User: The target is a tautomerase enzyme, or possibly one domain of it: MSIIRLTVPSGSLGEKGRETVQRDLAEVLLRSEGAPDTPFFRAQLWSYLVELPAGAQTTAEDDAPRFLIDVTVPRGALSEEGKAGLVRDATATVLSAAGLTEADASRVWVLVHEQPDGTWGAGGSVIRYADLVANRPRAARRGLSRPRHRLGHTSSAVVSCPGRDQRAL

The starting design is an 81-residue minibinder: SDEAEKLIDIVVSDIREEYGEDLSDDLLERLRDYLRELVKESDNAEVALIAFMQAFLIKHKEFAAKGLTAADALEWFFENN

Co-folded model of the target and the binder:
Amino acid sequence: MSIIRLTVPSGSLGEKGRETVQRDLAEVLLRSEGAPDTPFFRAQLWSYLVELPAGAQTTAEDDAPRFLIDVTVPRGALSEEGKAGLVRDATATVLSAAGLTEADASRVWVLVHEQPDGTWGAGGSVIRYADLVANRPRAARRGLSRPRHRLGHTSSAVVSCPGRDQRAL
Amino acid sequence: SDEAEKLIDIVVSDIREEYGEDLSDDLLERLRDYLRELVKESDNAEVALIAFMQAFLIKHKEFAAKGLTAADALEWFFENN
């Protein structure tokens, strides 16, 4: 699950680039996450294109076009190599969509926002996955009394590892 | 439920398609059983499966950095529950 938002000055993308940039950025992000490129995973990657009216984007020096890419992922979704690849490939994607070259690469900034576990809500529930990725002590697994009568509507879809696993393989 | 089983089938199919060379049919059947248990204990099947997939991607990435496989990561989930 991830979000990529591209913020650009209106008219800064070519017509073809505007038609394809969101798809191309989504492919970059899926690859950088190591996620399967399938309908289910693609549905968990949200893309926003924000086109700003004239004068709504400037620098402190001028109004030359600048392109901002905000990527939001759960903490741990991207390795350091994944972040480096994402920054490189997302930059190249936006340059191509804008009809620009590597000479203009400094006009593209990519920010990676890593959400701590418990800060991502979906469908009215907070997603919690840290317990699944941590090495759980036997006492923590054994001591988990699932409060079935807790108002689950107020908690995340808490994903506890099932307390049992069969070694049939 | 029938909706939960459809979502489980999608998730298992996606994992098989992405990592299938390292995944036996027996391992995938154990994954189905694991996901059924997960969904049964959740208020929302879709959100539970999204959370699992996120956790799996994180653990697989950790394991890949150590030269381990997606199958090793799945077995880790089965072993730790």

How does it sit on the target?

Expert: Mainly through helix 3. Binder Ile50, Met53 and Leu57 cover a patch around target Phe40 and Phe41, while binder Gln54 and Ile58 meet target Tyr129. Helix 1 lies against target Pro36, Thr38 and Phe40, and helix 4 around target Leu132. All structures and effects on binding here are computed, not measured.

User: Binder Gln54 touches target Pro74 and Tyr129 and hydrogen-bonds to the target backbone at Met1, as binder Lys61 does at Glu33 and Ala77. Would binding be better or worse after Gln54→Leu and Lys61→Val?

Expert: Worse, the prediction suggests, with no reliable placement for the binder. Neither new side chain can form those hydrogen bonds, a plausible cause, though the two effects can't be separated.

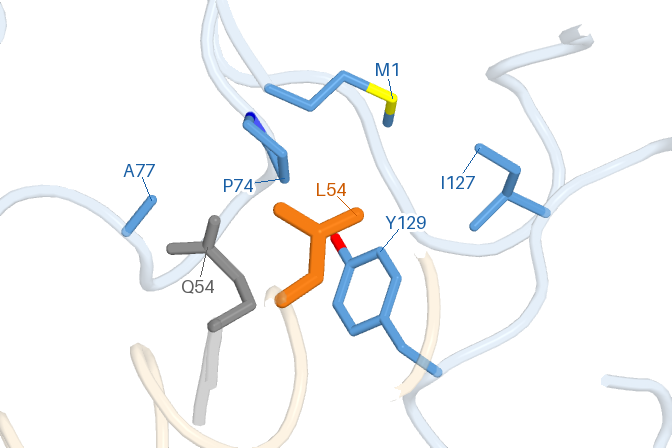
Gln54→Leu near target Met1, Pro74 and Tyr129, with the old side chain gray, the new one orange and target residues blue. Here and below, any dashes link polar atoms that lie close in one sampled model; the text counts only contacts that most of the models share.

User: Binder Ala51 in helix 3 grazes the target around Ile127, and loop residue Asn80 grazes target Arg136 and Arg141. With Ala51→Met and Asn80→Leu, is there a gain, a loss or no real change?

Expert: No real change is predicted. Methionine rests against target Ile127, Arg128, Tyr129 and Leu132, while leucine stays peripheral. The added packing brings no evident net benefit.

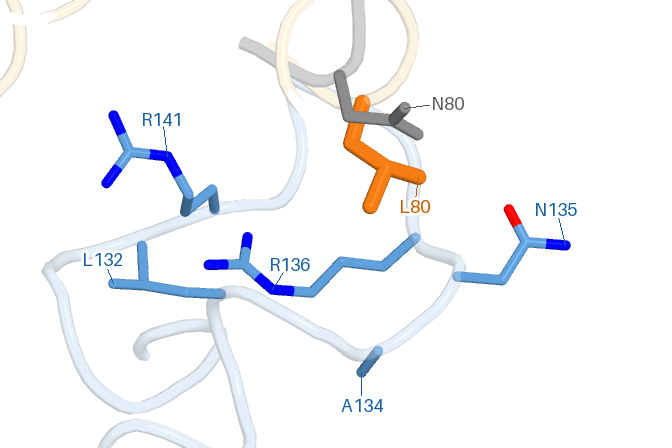
Asn80→Leu near target Asn135, Arg136 and Arg141.

User: Binder Glu18 in helix 1 touches target Pro36, and binder Gln54 bonds to target Met1. How do Glu18→Lys and Gln54→His look?

Expert: Unremarkable, with predicted binding about unchanged. Lysine still touches target Pro36, and histidine meets target Met1 and Pro74 without the hydrogen bond. New packing between binder Ala51 and target Ile127 may compensate.

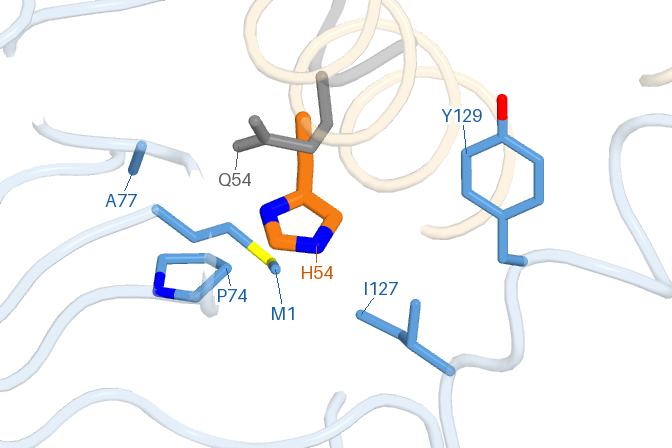
Gln54→His near target Met1, Pro74 and Tyr129.

User: Binder Lys66 in helix 3 has no lasting target contact. Does binding go down after Lys66→Glu?

Expert: No, it is predicted to go up, and this candidate becomes the baseline. The binder shifts, but glutamate finds no steady partner either, so contacts don't explain the gain. Negative charge may suit the target's arginine-rich tail.

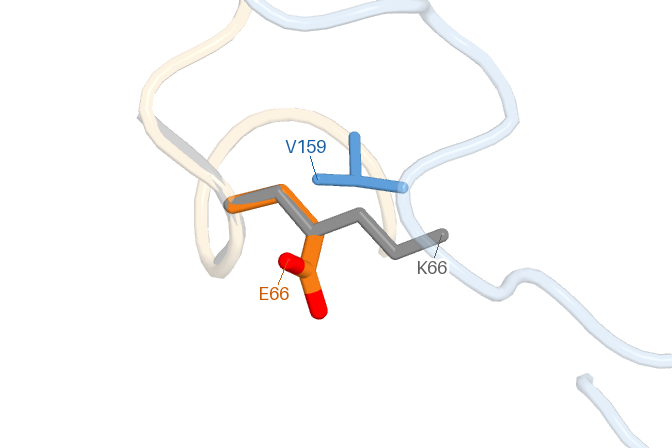
Lys66→Glu near target Val159, with the old binder overlaid on the new pose.

User: Binder Lys59 in helix 3 leans on target Val133. How should Lys59→Glu rank against the baseline?

Expert: Level with it in predicted binding, so lysine stays. That contact disappears, as does binder Ile58's with target Tyr129, suggesting neither is essential here.

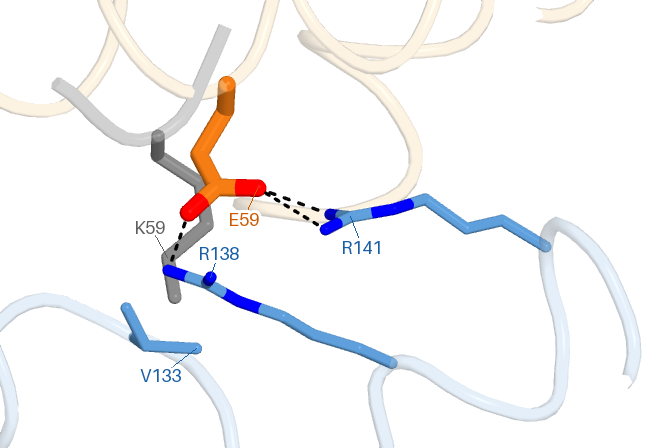
Lys59→Glu near target Val133, Arg138 and Arg141.

User: Binder Ala55 in helix 3 sits against target Leu132. Is binding better or worse after Ala55→Gly?

Expert: Worse, as modelled. Glycine only skims target Tyr129 and Val133. Losing the methyl group probably weakens both the packing and the helix.

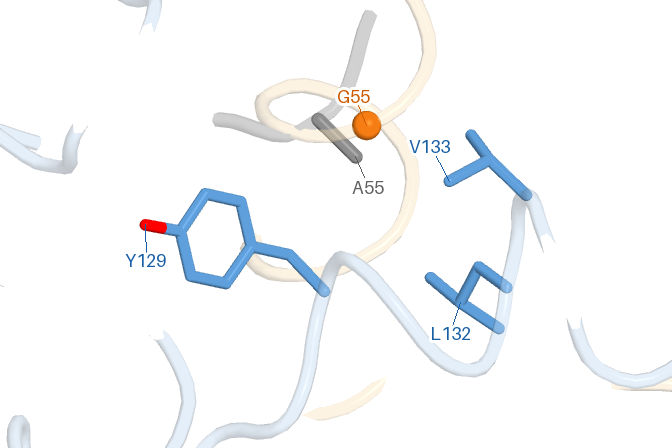
Ala55→Gly near target Tyr129, Leu132 and Val133.

User: Binder Asp14 in helix 1 hydrogen-bonds to target Thr38 and touches target Phe41, while binder Glu66 has no steady partner. Say we introduce Asp14→Phe and Glu66→Asn. Gain, loss or neither?

Expert: A large predicted loss, with no dependable pose. A bulky ring cannot replace the hydrogen bond, and two negative charges vanish. Either mutation could be responsible.

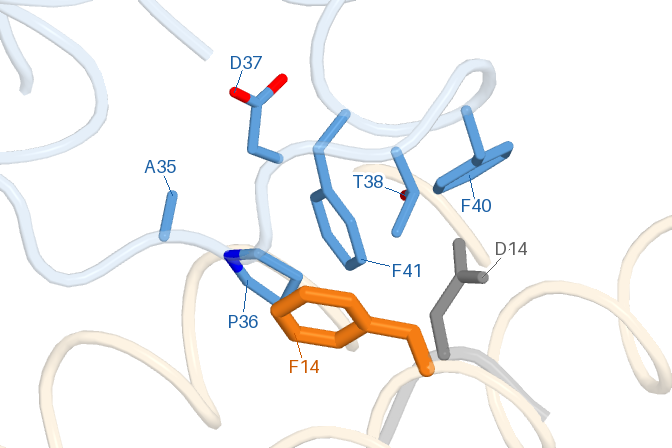
Asp14→Phe overlaid on the earlier pose, near target Thr38, Phe40 and Phe41.

User: Binder Ser42, in a loop, makes no stable contact, and Val47 in helix 3 touches target Ala122 and Ile127. How do Ser42→Phe and Val47→Thr look?

Expert: Promising: predicted binding improves, and both join the baseline. Phenylalanine has no steady partner, threonine keeps only target Ala122, and binder Leu57 gains target Pro36. The binder may simply sit better, but neither mutation can be credited alone.

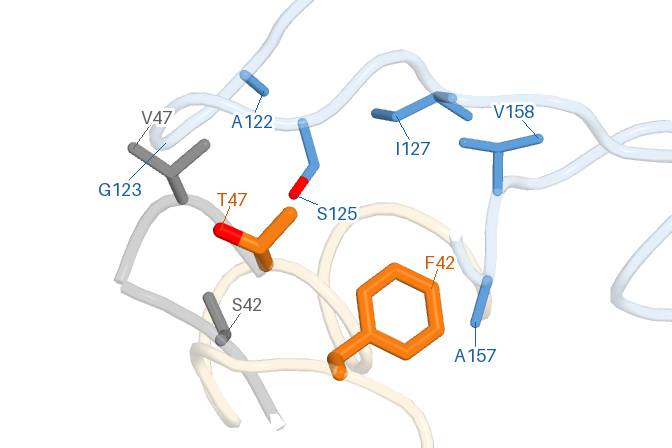
Val47→Thr and Ser42→Phe, shown with target Ala122, Gly123 and Ile127.

User: Binder Tyr19 in helix 1 just brushes target Pro36. Does binding drop after Tyr19→Trp?

Expert: No, it is expected to stay level. The larger ring settles onto that proline, but binder Leu57, Ile58 and Phe77 each lose a contact, perhaps cancelling the benefit.

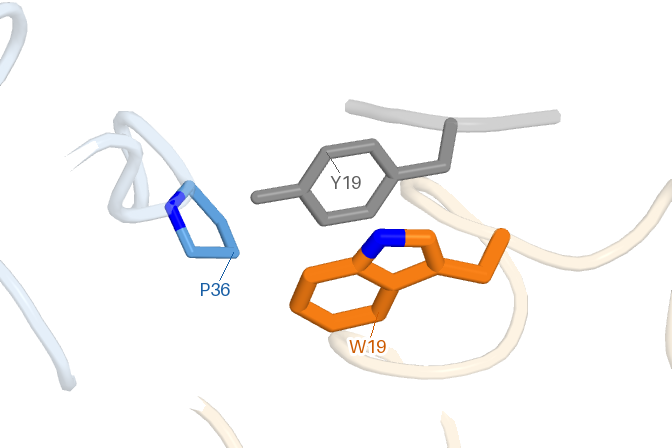
Tyr19→Trp beside target Pro36.

User: Binder Glu41 in helix 2 scarcely reaches target Asn135. Where does Glu41→Lys rank?

Expert: Level with the baseline, by prediction. Lysine only grazes target Asp131 and Ala134, so charge probably matters little at this edge.

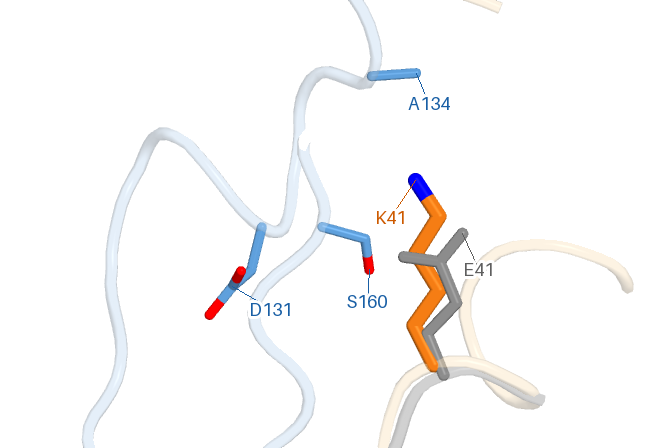
Glu41→Lys near target Asp131 and Ala134, with the old binder overlaid on the new pose.

User: Binder Met53 in helix 3 lies against target Phe40 and Phe41. Would Met53→Ser bind better or worse?

Expert: Far better in the prediction, making it the new baseline. Serine still touches target Phe41, and the binder resettles with its Asp14 against that ring too. A small side chain may let these helices fit around the aromatic patch more comfortably.

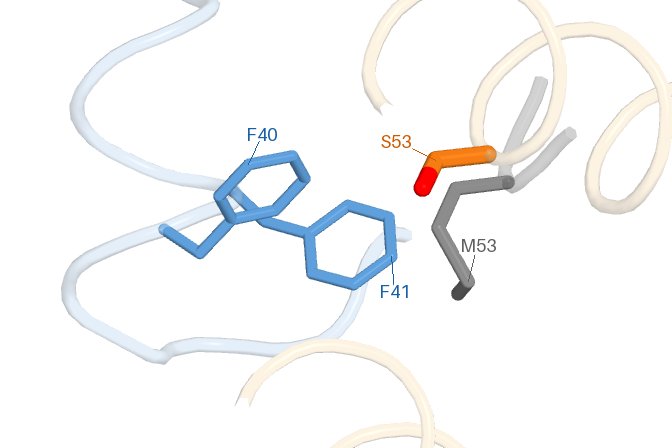
Met53→Ser beside target Phe40 and Phe41.

User: Binder Leu49 in helix 3 brushes target Phe40, and loop residue Glu79 brushes target Val133 and Ala134. Do Leu49→Glu and Glu79→Arg bring a gain, a loss or no real change?

Expert: A large computed loss. Both positions remain marginal contacts. Binder Glu41 gains salt bridges to target Arg138 and Arg141, but binder Ile50, Ala51 and Gln54 lose packing. A charge beside target Phe40 may be costly, though this pair doesn't isolate it.

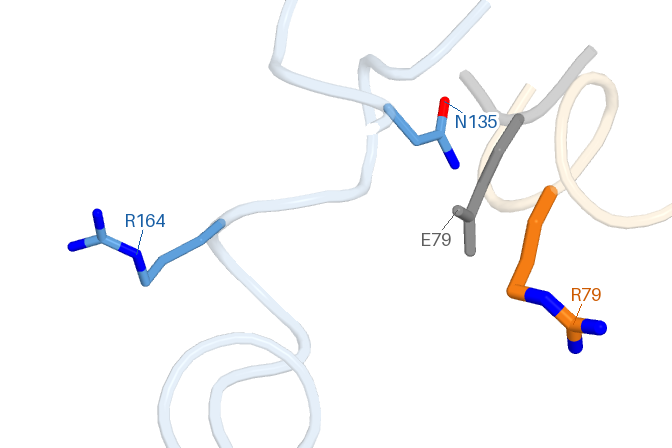
Glu79→Arg near target Asn135 and Arg164.

User: In helix 3, binder Leu57 touches target Ala35 and Phe41, and binder Glu62 forms a salt bridge with target Arg167. How do Leu57→Tyr and Glu62→Asp look?

Expert: Poor; predicted binding deteriorates sharply. Tyrosine trades target Ala35 for Pro36, and the salt bridge disappears. The ring may be too bulky, the aspartate too short, or both.

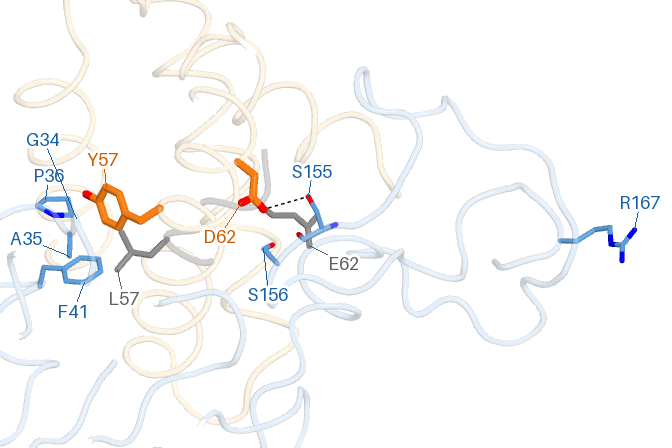
Leu57→Tyr and Glu62→Asp with target Ala35, Pro36, Phe41 and Arg167.

User: Does binding fall with Glu62→Leu alone, replacing that same partner of target Arg167?

Expert: Yes, it is predicted to fall. Leucine holds no target contact, and binder Gln54 and Ala55 lose some packing. The bridge likely needs both glutamate's charge and its reach.

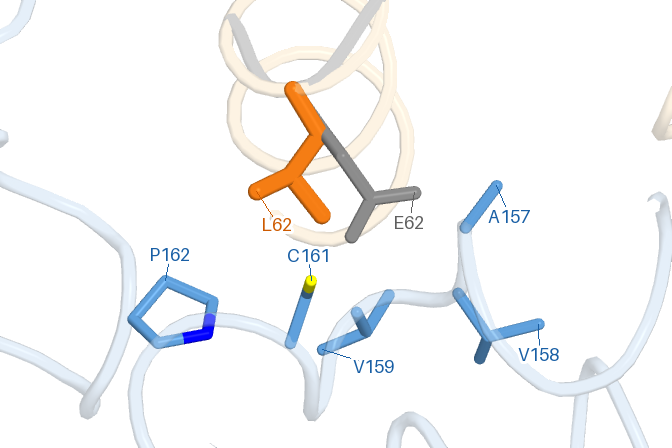
Glu62→Leu near target Val158 and Val159, with the old binder overlaid on the new pose.

User: Binder Asp14 still bonds to target Thr38 and touches target Phe41. How does Asp14→Ser rank?

Expert: Below the baseline in predicted binding. Serine keeps both interactions, yet the pose moves and binder Ile50 leaves target Phe40. The hydrogen bond alone is apparently not enough.

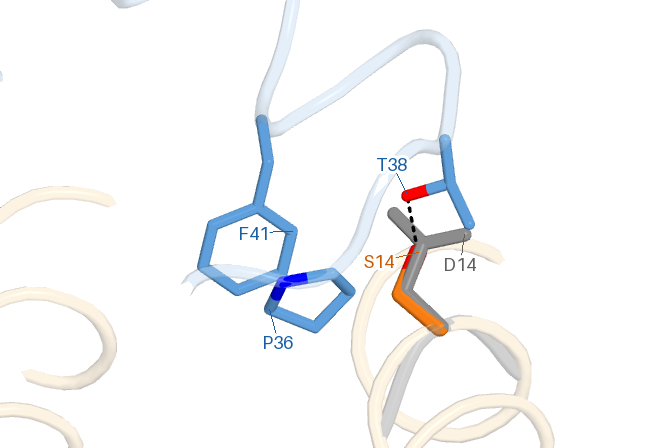
Asp14→Ser near target Thr38 and Phe41, with the old binder overlaid on the new pose.

User: And is binding better or worse with Asp14→Ala, at that same contact with target Thr38 and Phe41?

Expert: Worse, according to the prediction. Alanine touches both but cannot form the hydrogen bond, and binder Ile50 again leaves target Phe40. Together with serine, this suggests aspartate's charge or shape helps position the binder.

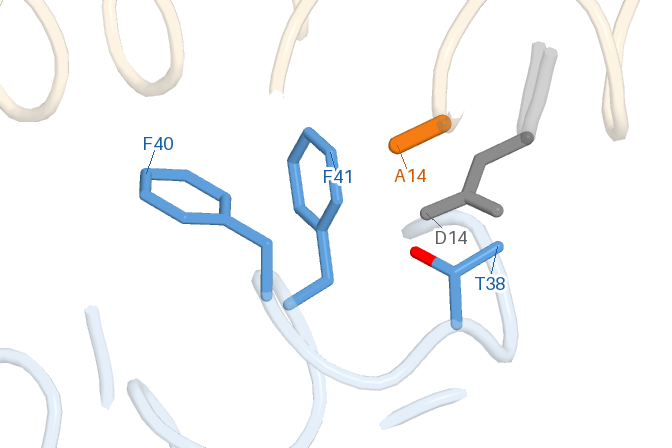
Asp14→Ala near target Thr38, Phe40 and Phe41.

User: Which candidate is best overall?

Expert: The one carrying Ser42→Phe, Val47→Thr, Met53→Ser and Lys66→Glu. It has a confidently modelled interface and is predicted to bind far better than the start. Its sequence is: SDEAEKLIDIVVSDIREEYGEDLSDDLLERLRDYLRELVKEFDNAETALIAFSQAFLIKHKEFAAEGLTAADALEWFFENN

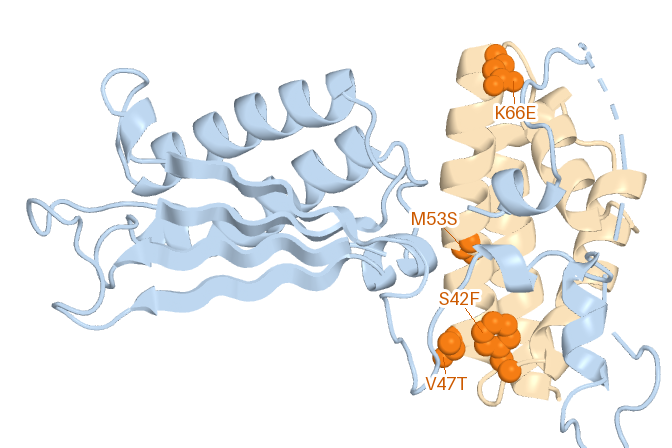
The final complex, with the target pale blue, the binder pale orange and the mutated side chains as orange spheres.

User: What does this target want from a binder?

Expert: The predictions favor hydrophobic binder residues (Ile10, Val11, Ile50 and Leu57) around target Phe40 and Phe41, with a small serine at binder position 53, the clearest single gain. Binder Ala55 and Ile58 cover target Tyr129, and binder Trp76 and Phe77 meet target Val133 and Leu132.

Among polar contacts, they favor binder Asp14 at target Thr38 and glutamates at binder positions 62 and 66, both bridging to target Arg167 in the final model. Binder Gln54 and Lys61 bond to the target backbone, though histidine appears tolerated at 54.

They argue against glycine at binder position 55, replacing Asp14 or Glu62, and making both 54 and 61 hydrophobic. Glutamate at 49 and tyrosine at 57 are also suspect, but only on the evidence of paired mutations.